# Substitutions in a minibinder against a rosid longin domain-containing protein

The target is a longin domain-containing protein from rosids.

Target sequence: MAILYALVARGSVVLAEFSSTVTNASAIARQILDKIPGNDDINVSYSQDRYIFHVKRTDGLTVLCMADETAGRRIPFAFLEDIHQRFVRTFGRAVITAQAYAMNDEFSRVLSQQMEYYTNDPMQDK

Starting binder sequence: SFFRIEVFVKKRKEPKELKKVKKFFKKEEKEALAANKDSKNYRVTLEIYDDDDDDDDDRVGIRQSIEFFDDN

Here is the predicted structure of the unmutated complex.
């Protein structure tokens, strides 16, 4: 499985997350959220061991995933863009003031579904 | 130990963004050195490269690698 963990956050406030494996990925992800500078849009990848954490911040909303190093960058960042669009479409302005895990019950299923979809590599068909 | 951080910016914004990225990388280097005080040797590498994985816009990858080694 190429994508093993994902979250959506506003700054360091995690709004939803999902893990397909039993790891400390959430702890590492939270450390990364605290390290990313400023509030500007940014794409960052952190490589640690055999996993890479991919981070995309757009318009104050951060999406992050952990993927196997063999997944490359194209599919993880396509996943992150898709998640960002779905999250904003679903929750709109509620994101600005939401408390930690406010969207988790509703959105963790979406994370799980899209993680599985992108792990099967629909973009490799080209 | 081996750490790698890659920041991806649009080519047209590279000069402005490079300053921000270098400041970020310096902070990350400082934290990595503090966490690896027992290592006698380390190497820091900075690379700038084209990111061919992006379909829509050309991006530049800015990569910092930090390698710690003990006996060699």
């Amino acid at each position: 499985m190429a994508i093993l963990y994902a979250l959506v956050a506003r700054g360091s406030v995690v709004l939803a997350e999902f893990s397909s494996t039993v790891t400390n990925a959430s702890a590492i992800a939270r450390q990364i959220l605290d390290k990313i500078p400023g509030n500007d849009d940014i794409n960052v990848s952190y490589s640690q061991d055999r996993y890479i954490f991919h981070v995309k911040r757009t318009d104050g909303l951060t999406v992050l995933c952990m993927a196997d190093e063999t997944a490359g960058r194209r599919i993880p960042f396509a996943f992150l863009e898709d998640i960002h669009q779905r999250f904003v479409r679903t929750f709109g302005r509620a994101v600005i003031t939401a408390q930690a895990y406010a969207m988790n019950d509703e959105f963790s299923r979406v994370l799980s579904q899209q993680m599985e979809y992108y792990t099967n590599d629909p973009m490799q068909d080209k | 130990s081996f750490f790698r951080i890659e920041v991806f910016v649009k080519k047209r914004k590279e000069p402005k963004e490079l300053k921000k990225v270098k400041k970020f990388f310096k902070k990350e280097e400082k934290e990595a050195l503090a966490a690896n005080k027992d290592s006698k040797n380390y190497r820091v590498t900075l690379e700038i490269y084209d990111d061919d994985d992006d379909d829509d816009d050309d991006r530049v990858g800015i990569r910092q690698s930090i390698e710690f080694f003990d006996d060699n």

Binding is never measured here; every structure and outcome is a computed prediction.

## Round 1: Phe2 to Thr, Ile5 to Leu

Q: Claim: this variant and the starting design, the first incumbent, are predicted to bind about equally. True or false?

A: False; predicted binding is far worse. In the binder's first strand, Phe2 grazes target Ser47 and Ile5 rests against target Tyr46. The variant has no reliable placement, and neither substitution can be blamed alone.

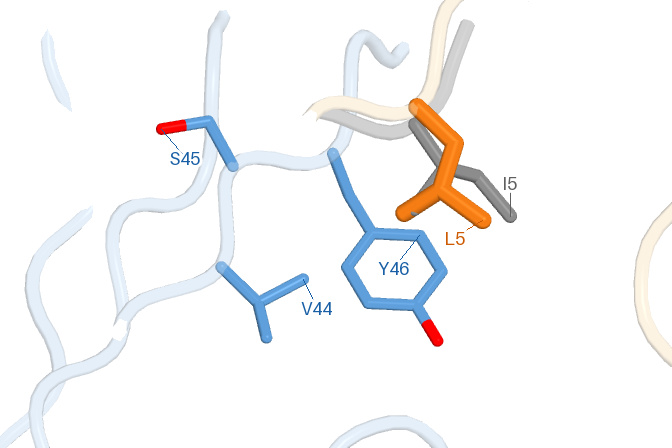
Ile5 to Leu, with the old side chain gray, the new one orange, and target Val44, Ser45 and Tyr46 blue. Dashes in these pictures mark polar contacts in a single prediction; the description keeps to bonds found in a majority of the models.

## Round 2: Ile5 to Lys, Asp51 to Trp

Q: What do these substitutions do to the modelled interaction?

A: They loosen it greatly, leaving no convincing complex. Lysine puts charge where Ile5 meets target Tyr46, and tryptophan cannot reproduce the salt bridge from the binder's loop residue Asp51 to target Arg73. Either could be costly.

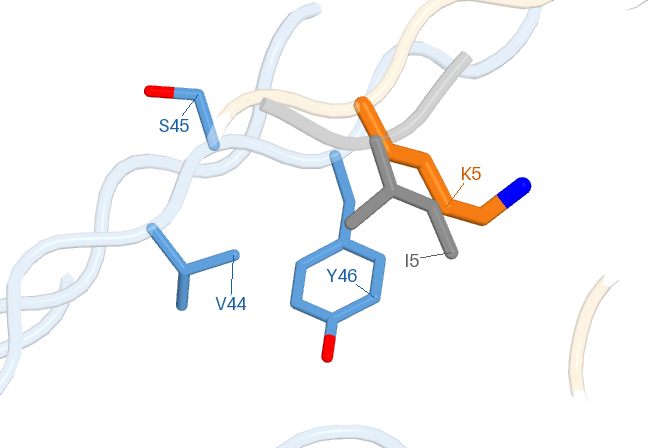
Ile5 to Lys beside target Val44, Ser45 and Tyr46.

## Round 3: Phe3 to Leu, Glu28 to Trp

Q: True or false: this variant would outperform the incumbent in predicted binding.

A: False; it underperforms badly. Binder Phe3 only brushes target Ser47, whereas Glu28, in the binder's helix, forms a salt bridge with target Lys35. Bulky tryptophan may fit poorly there, but the variant's placement is too uncertain to tell.

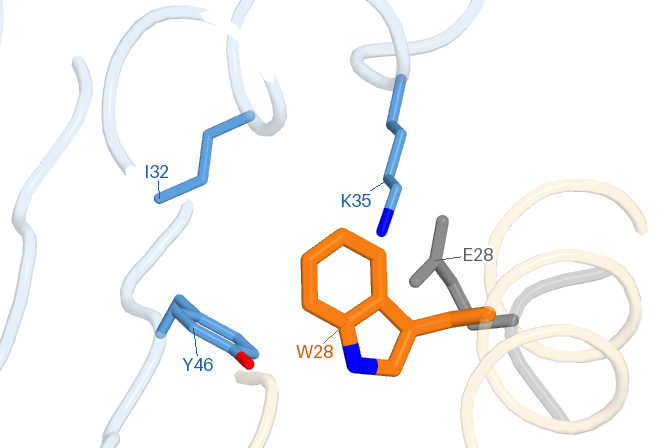
Glu28 to Trp near target Ile32, Lys35 and Tyr46.

## Round 4: Asp53 to Phe, Phe69 to Trp

Q: True or false: these substitutions strengthen predicted binding.

A: False; it is essentially unchanged, and the incumbent stays. In the binder's loop, Asp53 skims target Arg74, while Phe53 lies against both Arg73 and Arg74. Target Arg73 loses a salt bridge with binder Glu6 but also escapes the like charge of binder Arg63, so the effects may cancel. Binder position 69, in the third strand, makes no lasting contact either way.

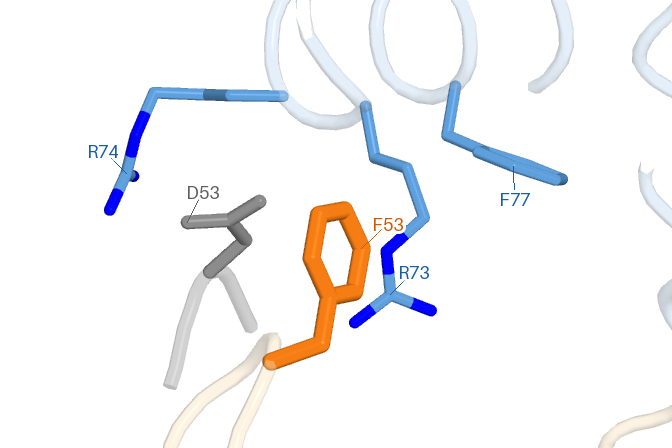
Asp53 to Phe with target Arg73, Arg74 and Phe77.

## Round 5: Phe2 to Asn, Phe24 to Gln

Q: Can this variant out-bind the incumbent in the predictions?

A: No, it falls far short, with no dependable bound arrangement. Phe24 in the binder's helix leans on target Pro37, a nonpolar contact that polar glutamine may serve poorly. The substitution at binder position 2 could also contribute.

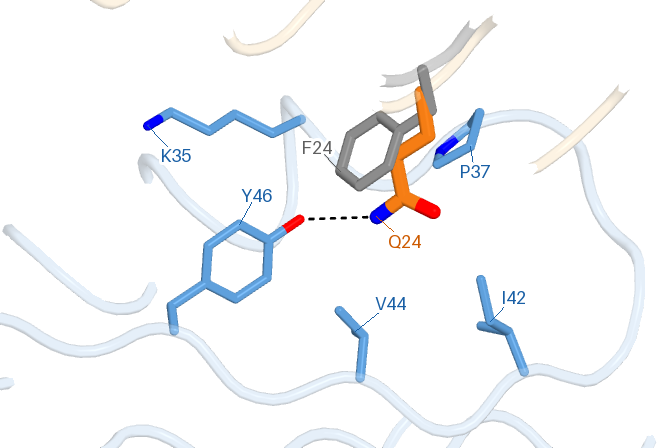
Phe24 to Gln near target Pro37, Ile42 and Val44.

## Round 6: Val7 to Trp, Phe8 to Glu

Q: Claim: this variant and the incumbent are expected to bind about equally. True or false?

A: False; the variant is expected to bind far worse and cannot be reliably placed. In the binder's first strand, Val7 nestles against target Ile42 and Val44, and Phe8 against target Asn43 and Arg73. Tryptophan may be too large, or glutamate a poor replacement for the ring.

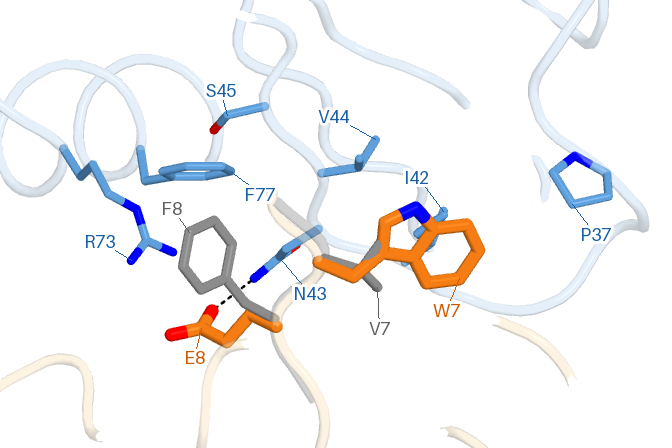
Val7 to Trp and Phe8 to Glu with target Ile42, Asn43, Val44 and Arg73.

## Round 7: Phe24 to Met, Arg59 to Ser

Q: Say what these substitutions do to the computed interaction.

A: Nothing notable; the incumbent stays. Binder Met24 keeps phenylalanine's contact with target Pro37, suggesting that another nonpolar side chain can serve. In the binder's third strand, Ser59 gives up only arginine's faint touch on target Asn43.

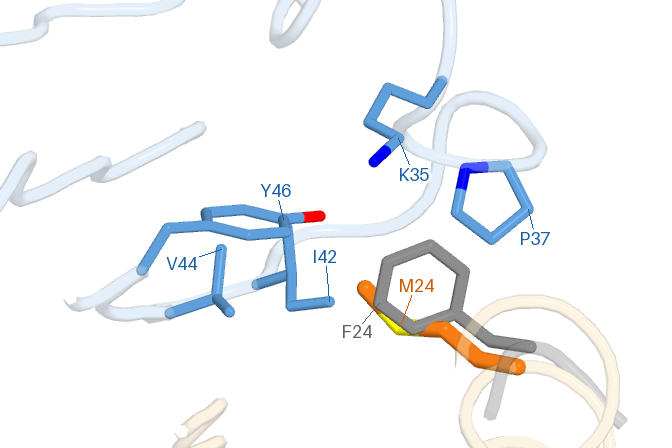
Phe24 to Met near target Pro37, Ile42 and Val44.

## Round 8: Val7 to Phe, Phe8 to Thr

Q: True or false: this variant would outperform the incumbent in modelled binding.

A: False; it underperforms. Binder Phe7 still meets target Ile42 and Val44. Thr8 keeps the backbone hydrogen bond to target Asn43 but loses the ring's packing against Asn43 and Arg73. That loss plausibly outweighs a new hydrogen bond from binder Tyr49 to target Arg73.

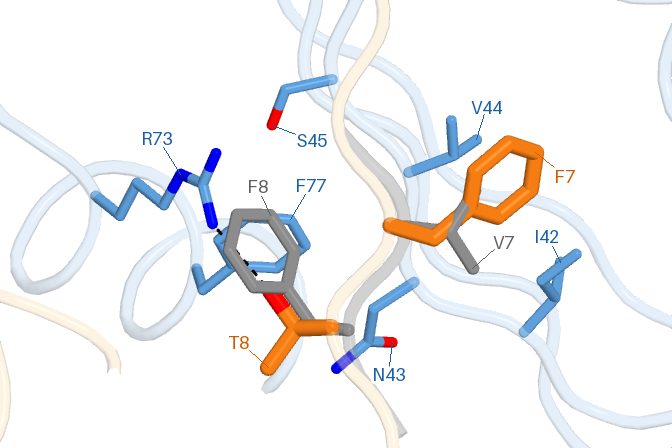
Val7 to Phe and Phe8 to Thr with target Ile42, Asn43, Val44 and Arg73.

## Round 9: Phe24 to Trp, Asp53 to Tyr

Q: True or false: these substitutions strengthen predicted binding.

A: True, and the variant becomes the incumbent. Where binder Phe24 meets only target Pro37, Trp24 also reaches Ile36, Ile42, Val44 and Tyr46, hydrogen-bonding to the last. Its larger ring seems to suit this mostly nonpolar patch.

Credit may be shared, since binder Tyr53 makes fuller contact with target Arg74 than aspartate does. Binder Glu28 also gains a hydrogen bond to target Tyr46, while target Arg73 loses the same attraction and repulsion as in round 4.

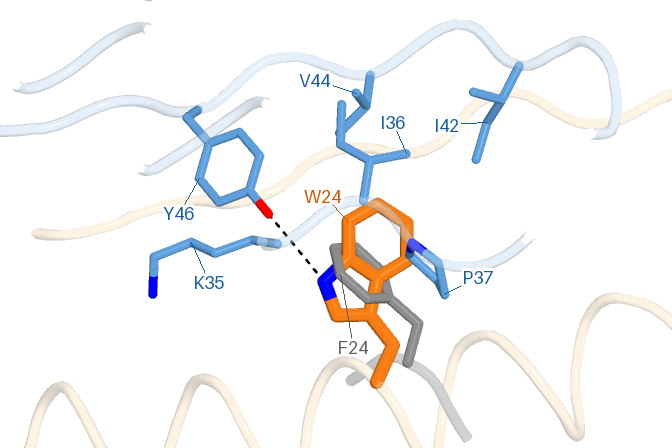
Phe24 to Trp with target Ile36, Pro37, Ile42, Val44 and Tyr46.

## Round 10: Phe3 to Leu, Leu46 to Phe

Q: Can this variant out-bind the incumbent in the predictions?

A: Yes, and both substitutions carry forward. Binder Leu3 rests on target Gln48 just as Phe3 does, and binder position 46, in the second strand, has no stable target contact before or after. Binder Glu28 loses its hold on target Tyr46. These contacts do not explain the gain.

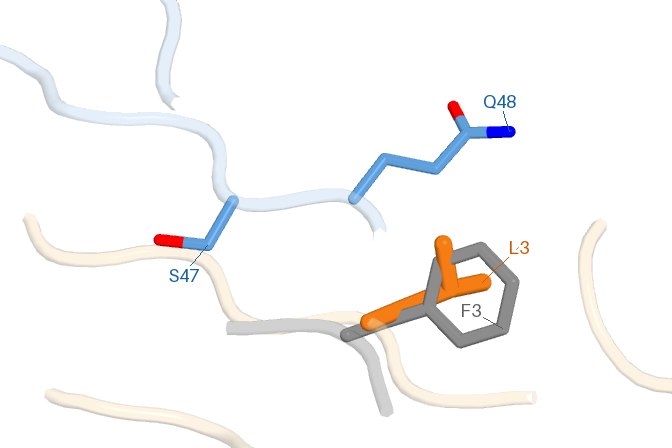
Phe3 to Leu beside target Ser47 and Gln48.

## Round 11: Leu3 to Met, Arg59 to His

Q: Claim: this variant and the incumbent have about equal predicted binding. True or false?

A: True, so neither substitution is kept. Binder Met3 trades packing against target Gln48 for a glancing contact with Ser47, and binder His59 drops a marginal contact with target Asn43. Both positions appear fairly tolerant.

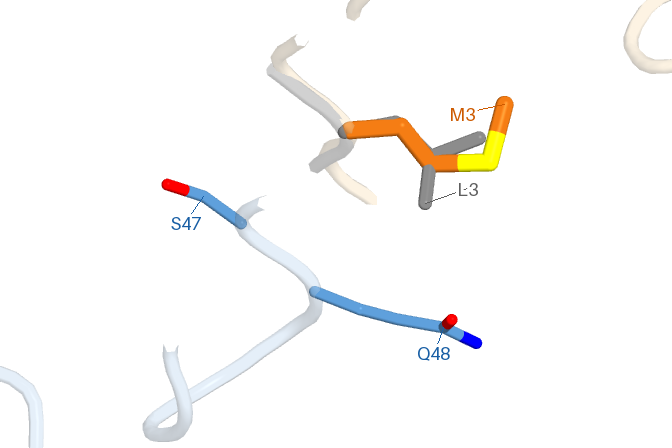
Leu3 to Met beside target Ser47 and Gln48.

## Round 12: Glu28 to Tyr, Arg59 to Leu

Q: What do these substitutions do to the modelled interaction?

A: Nothing notable; the incumbent remains. Binder Tyr28 exchanges the salt bridge with target Lys35 for packing against target Tyr46. Binder Trp24 loses contacts with both, while binder Ile5 gains target Val44, perhaps an even trade overall. Leu59 does not engage the target.

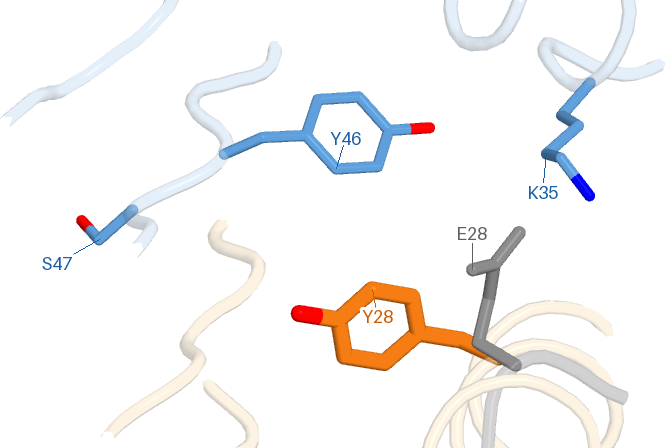
Glu28 to Tyr near target Lys35, Tyr46 and Ser47.

## Round 13: Phe2 to Gln, Glu6 to Phe

Q: True or false: this variant would outperform the incumbent in predicted binding.

A: False; it underperforms. Binder Phe6 keeps the backbone hydrogen bond to target Ser45 and adds packing there. However, Gln2 loses the hydrogen bonds from the incumbent's Phe2 backbone to target Asp49, and binder Leu3 leaves target Gln48. The start of the strand may be peeling away.

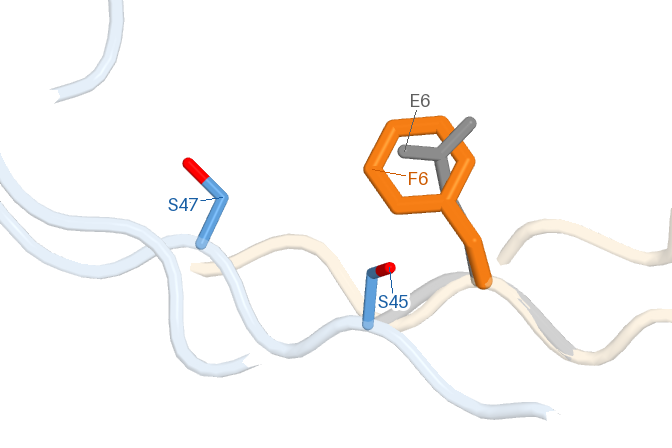
Glu6 to Phe beside target Ser45 and Ser47.

## Round 14: Arg4 to Asn, Glu28 to Tyr

Q: True or false: these substitutions strengthen computed binding.

A: False; it becomes far weaker. Binder Asn4 retains the backbone hydrogen bond to target Ser47, but binder Phe2 and Leu3 lose their grip on target Asp49 and Gln48. Tyr28 again swaps target Lys35 for Tyr46. Because round 12 tolerates that swap, Asn4 is the likelier cause.

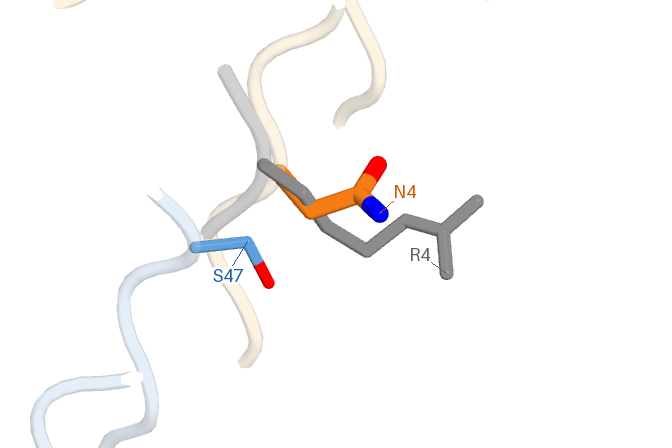
Arg4 to Asn beside target Ser47.

## Round 15: Lys20 to Glu, Tyr53 to Leu

Q: Can this variant out-bind the incumbent in the predictions?

A: No, it ties and is not kept. In the binder's helix, Glu20 forfeits lysine's salt bridge with target Asp40. Binder Leu53 loses tyrosine's hydrogen bond to the target Arg74 backbone but still lies against Arg73 and Arg74 and adds Phe77, which may compensate.

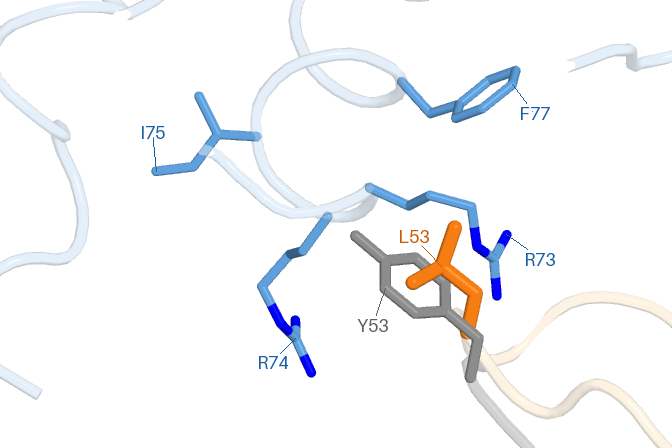
Tyr53 to Leu with target Arg73, Arg74 and Phe77.

## Round 16: Val7 to Tyr, Pro15 to Lys

Q: Claim: this variant and the incumbent are predicted to bind about equally. True or false?

A: False; predicted binding improves, and the variant takes over. Binder Tyr7 keeps valine's contact with target Ile42 but not Val44, and binder Trp24 loses contacts with target Lys35, Ile36 and Tyr46, so the contacts leave the gain unexplained. Binder position 15 stays off the interface, though replacing proline might steady its helix.

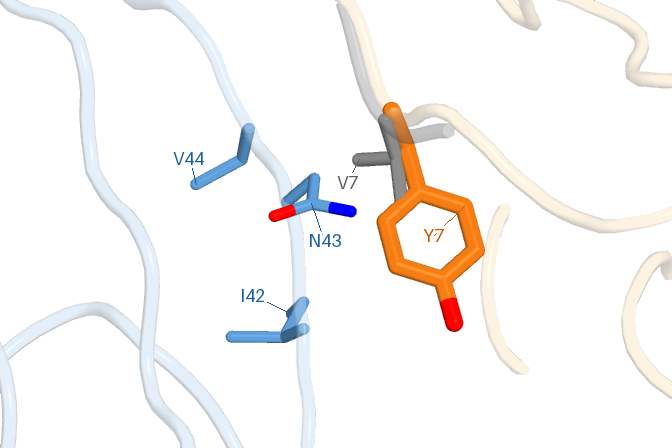
Val7 to Tyr beside target Ile42, Asn43 and Val44.

## The resulting design

The round 16 variant is the overall best, with far better predicted binding than the start and a confidently modelled interface. It carries Phe3 to Leu, Val7 to Tyr, Pro15 to Lys, Phe24 to Trp, Leu46 to Phe and Asp53 to Tyr.

Final binder sequence: SFLRIEYFVKKRKEKKELKKVKKWFKKEEKEALAANKDSKNYRVTFEIYDDDYDDDDDRVGIRQSIEFFDDN

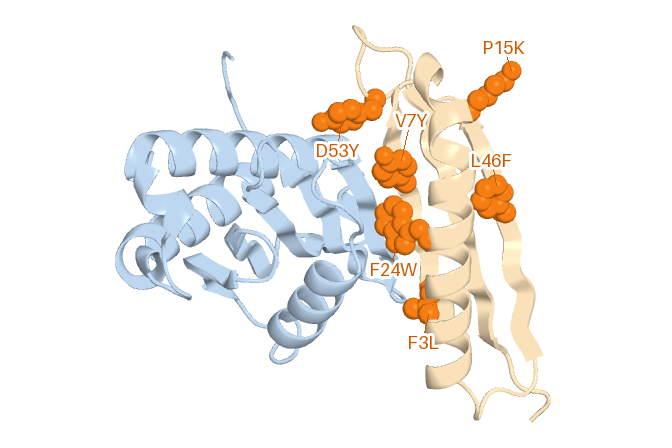
The final complex, with the target pale blue, the binder pale orange and the substituted side chains as orange spheres.

## What this target wants

The predictions favor a binder strand whose positions 2, 4, 6 and 8 pair backbone to backbone with target Asp49, Ser47, Ser45 and Asn43. Along it, they favor keeping Phe2 and Arg4, with Ile5 against target Tyr46, Tyr7 against target Ile42, and an aromatic ring at 8 against target Asn43 and Arg73.

In the binder's helix, they favor a large, mostly nonpolar residue at 24, tryptophan in the best design, over target Pro37, Ile42 and Val44. At binder position 53, tyrosine or leucine can cover target Arg73, Arg74 and Phe77. Acidic binder residues complement target Lys35 (from 28 and 31) and Arg73 (from 51), although the bridge from 28 appears replaceable.

The predictions disfavor variants with polar replacements at binder positions 2, 8 or 24, leucine or lysine at 5, asparagine at 4, or tryptophan at 7, 28 or 51. Because the substitutions come in pairs, each single-position preference remains an inference.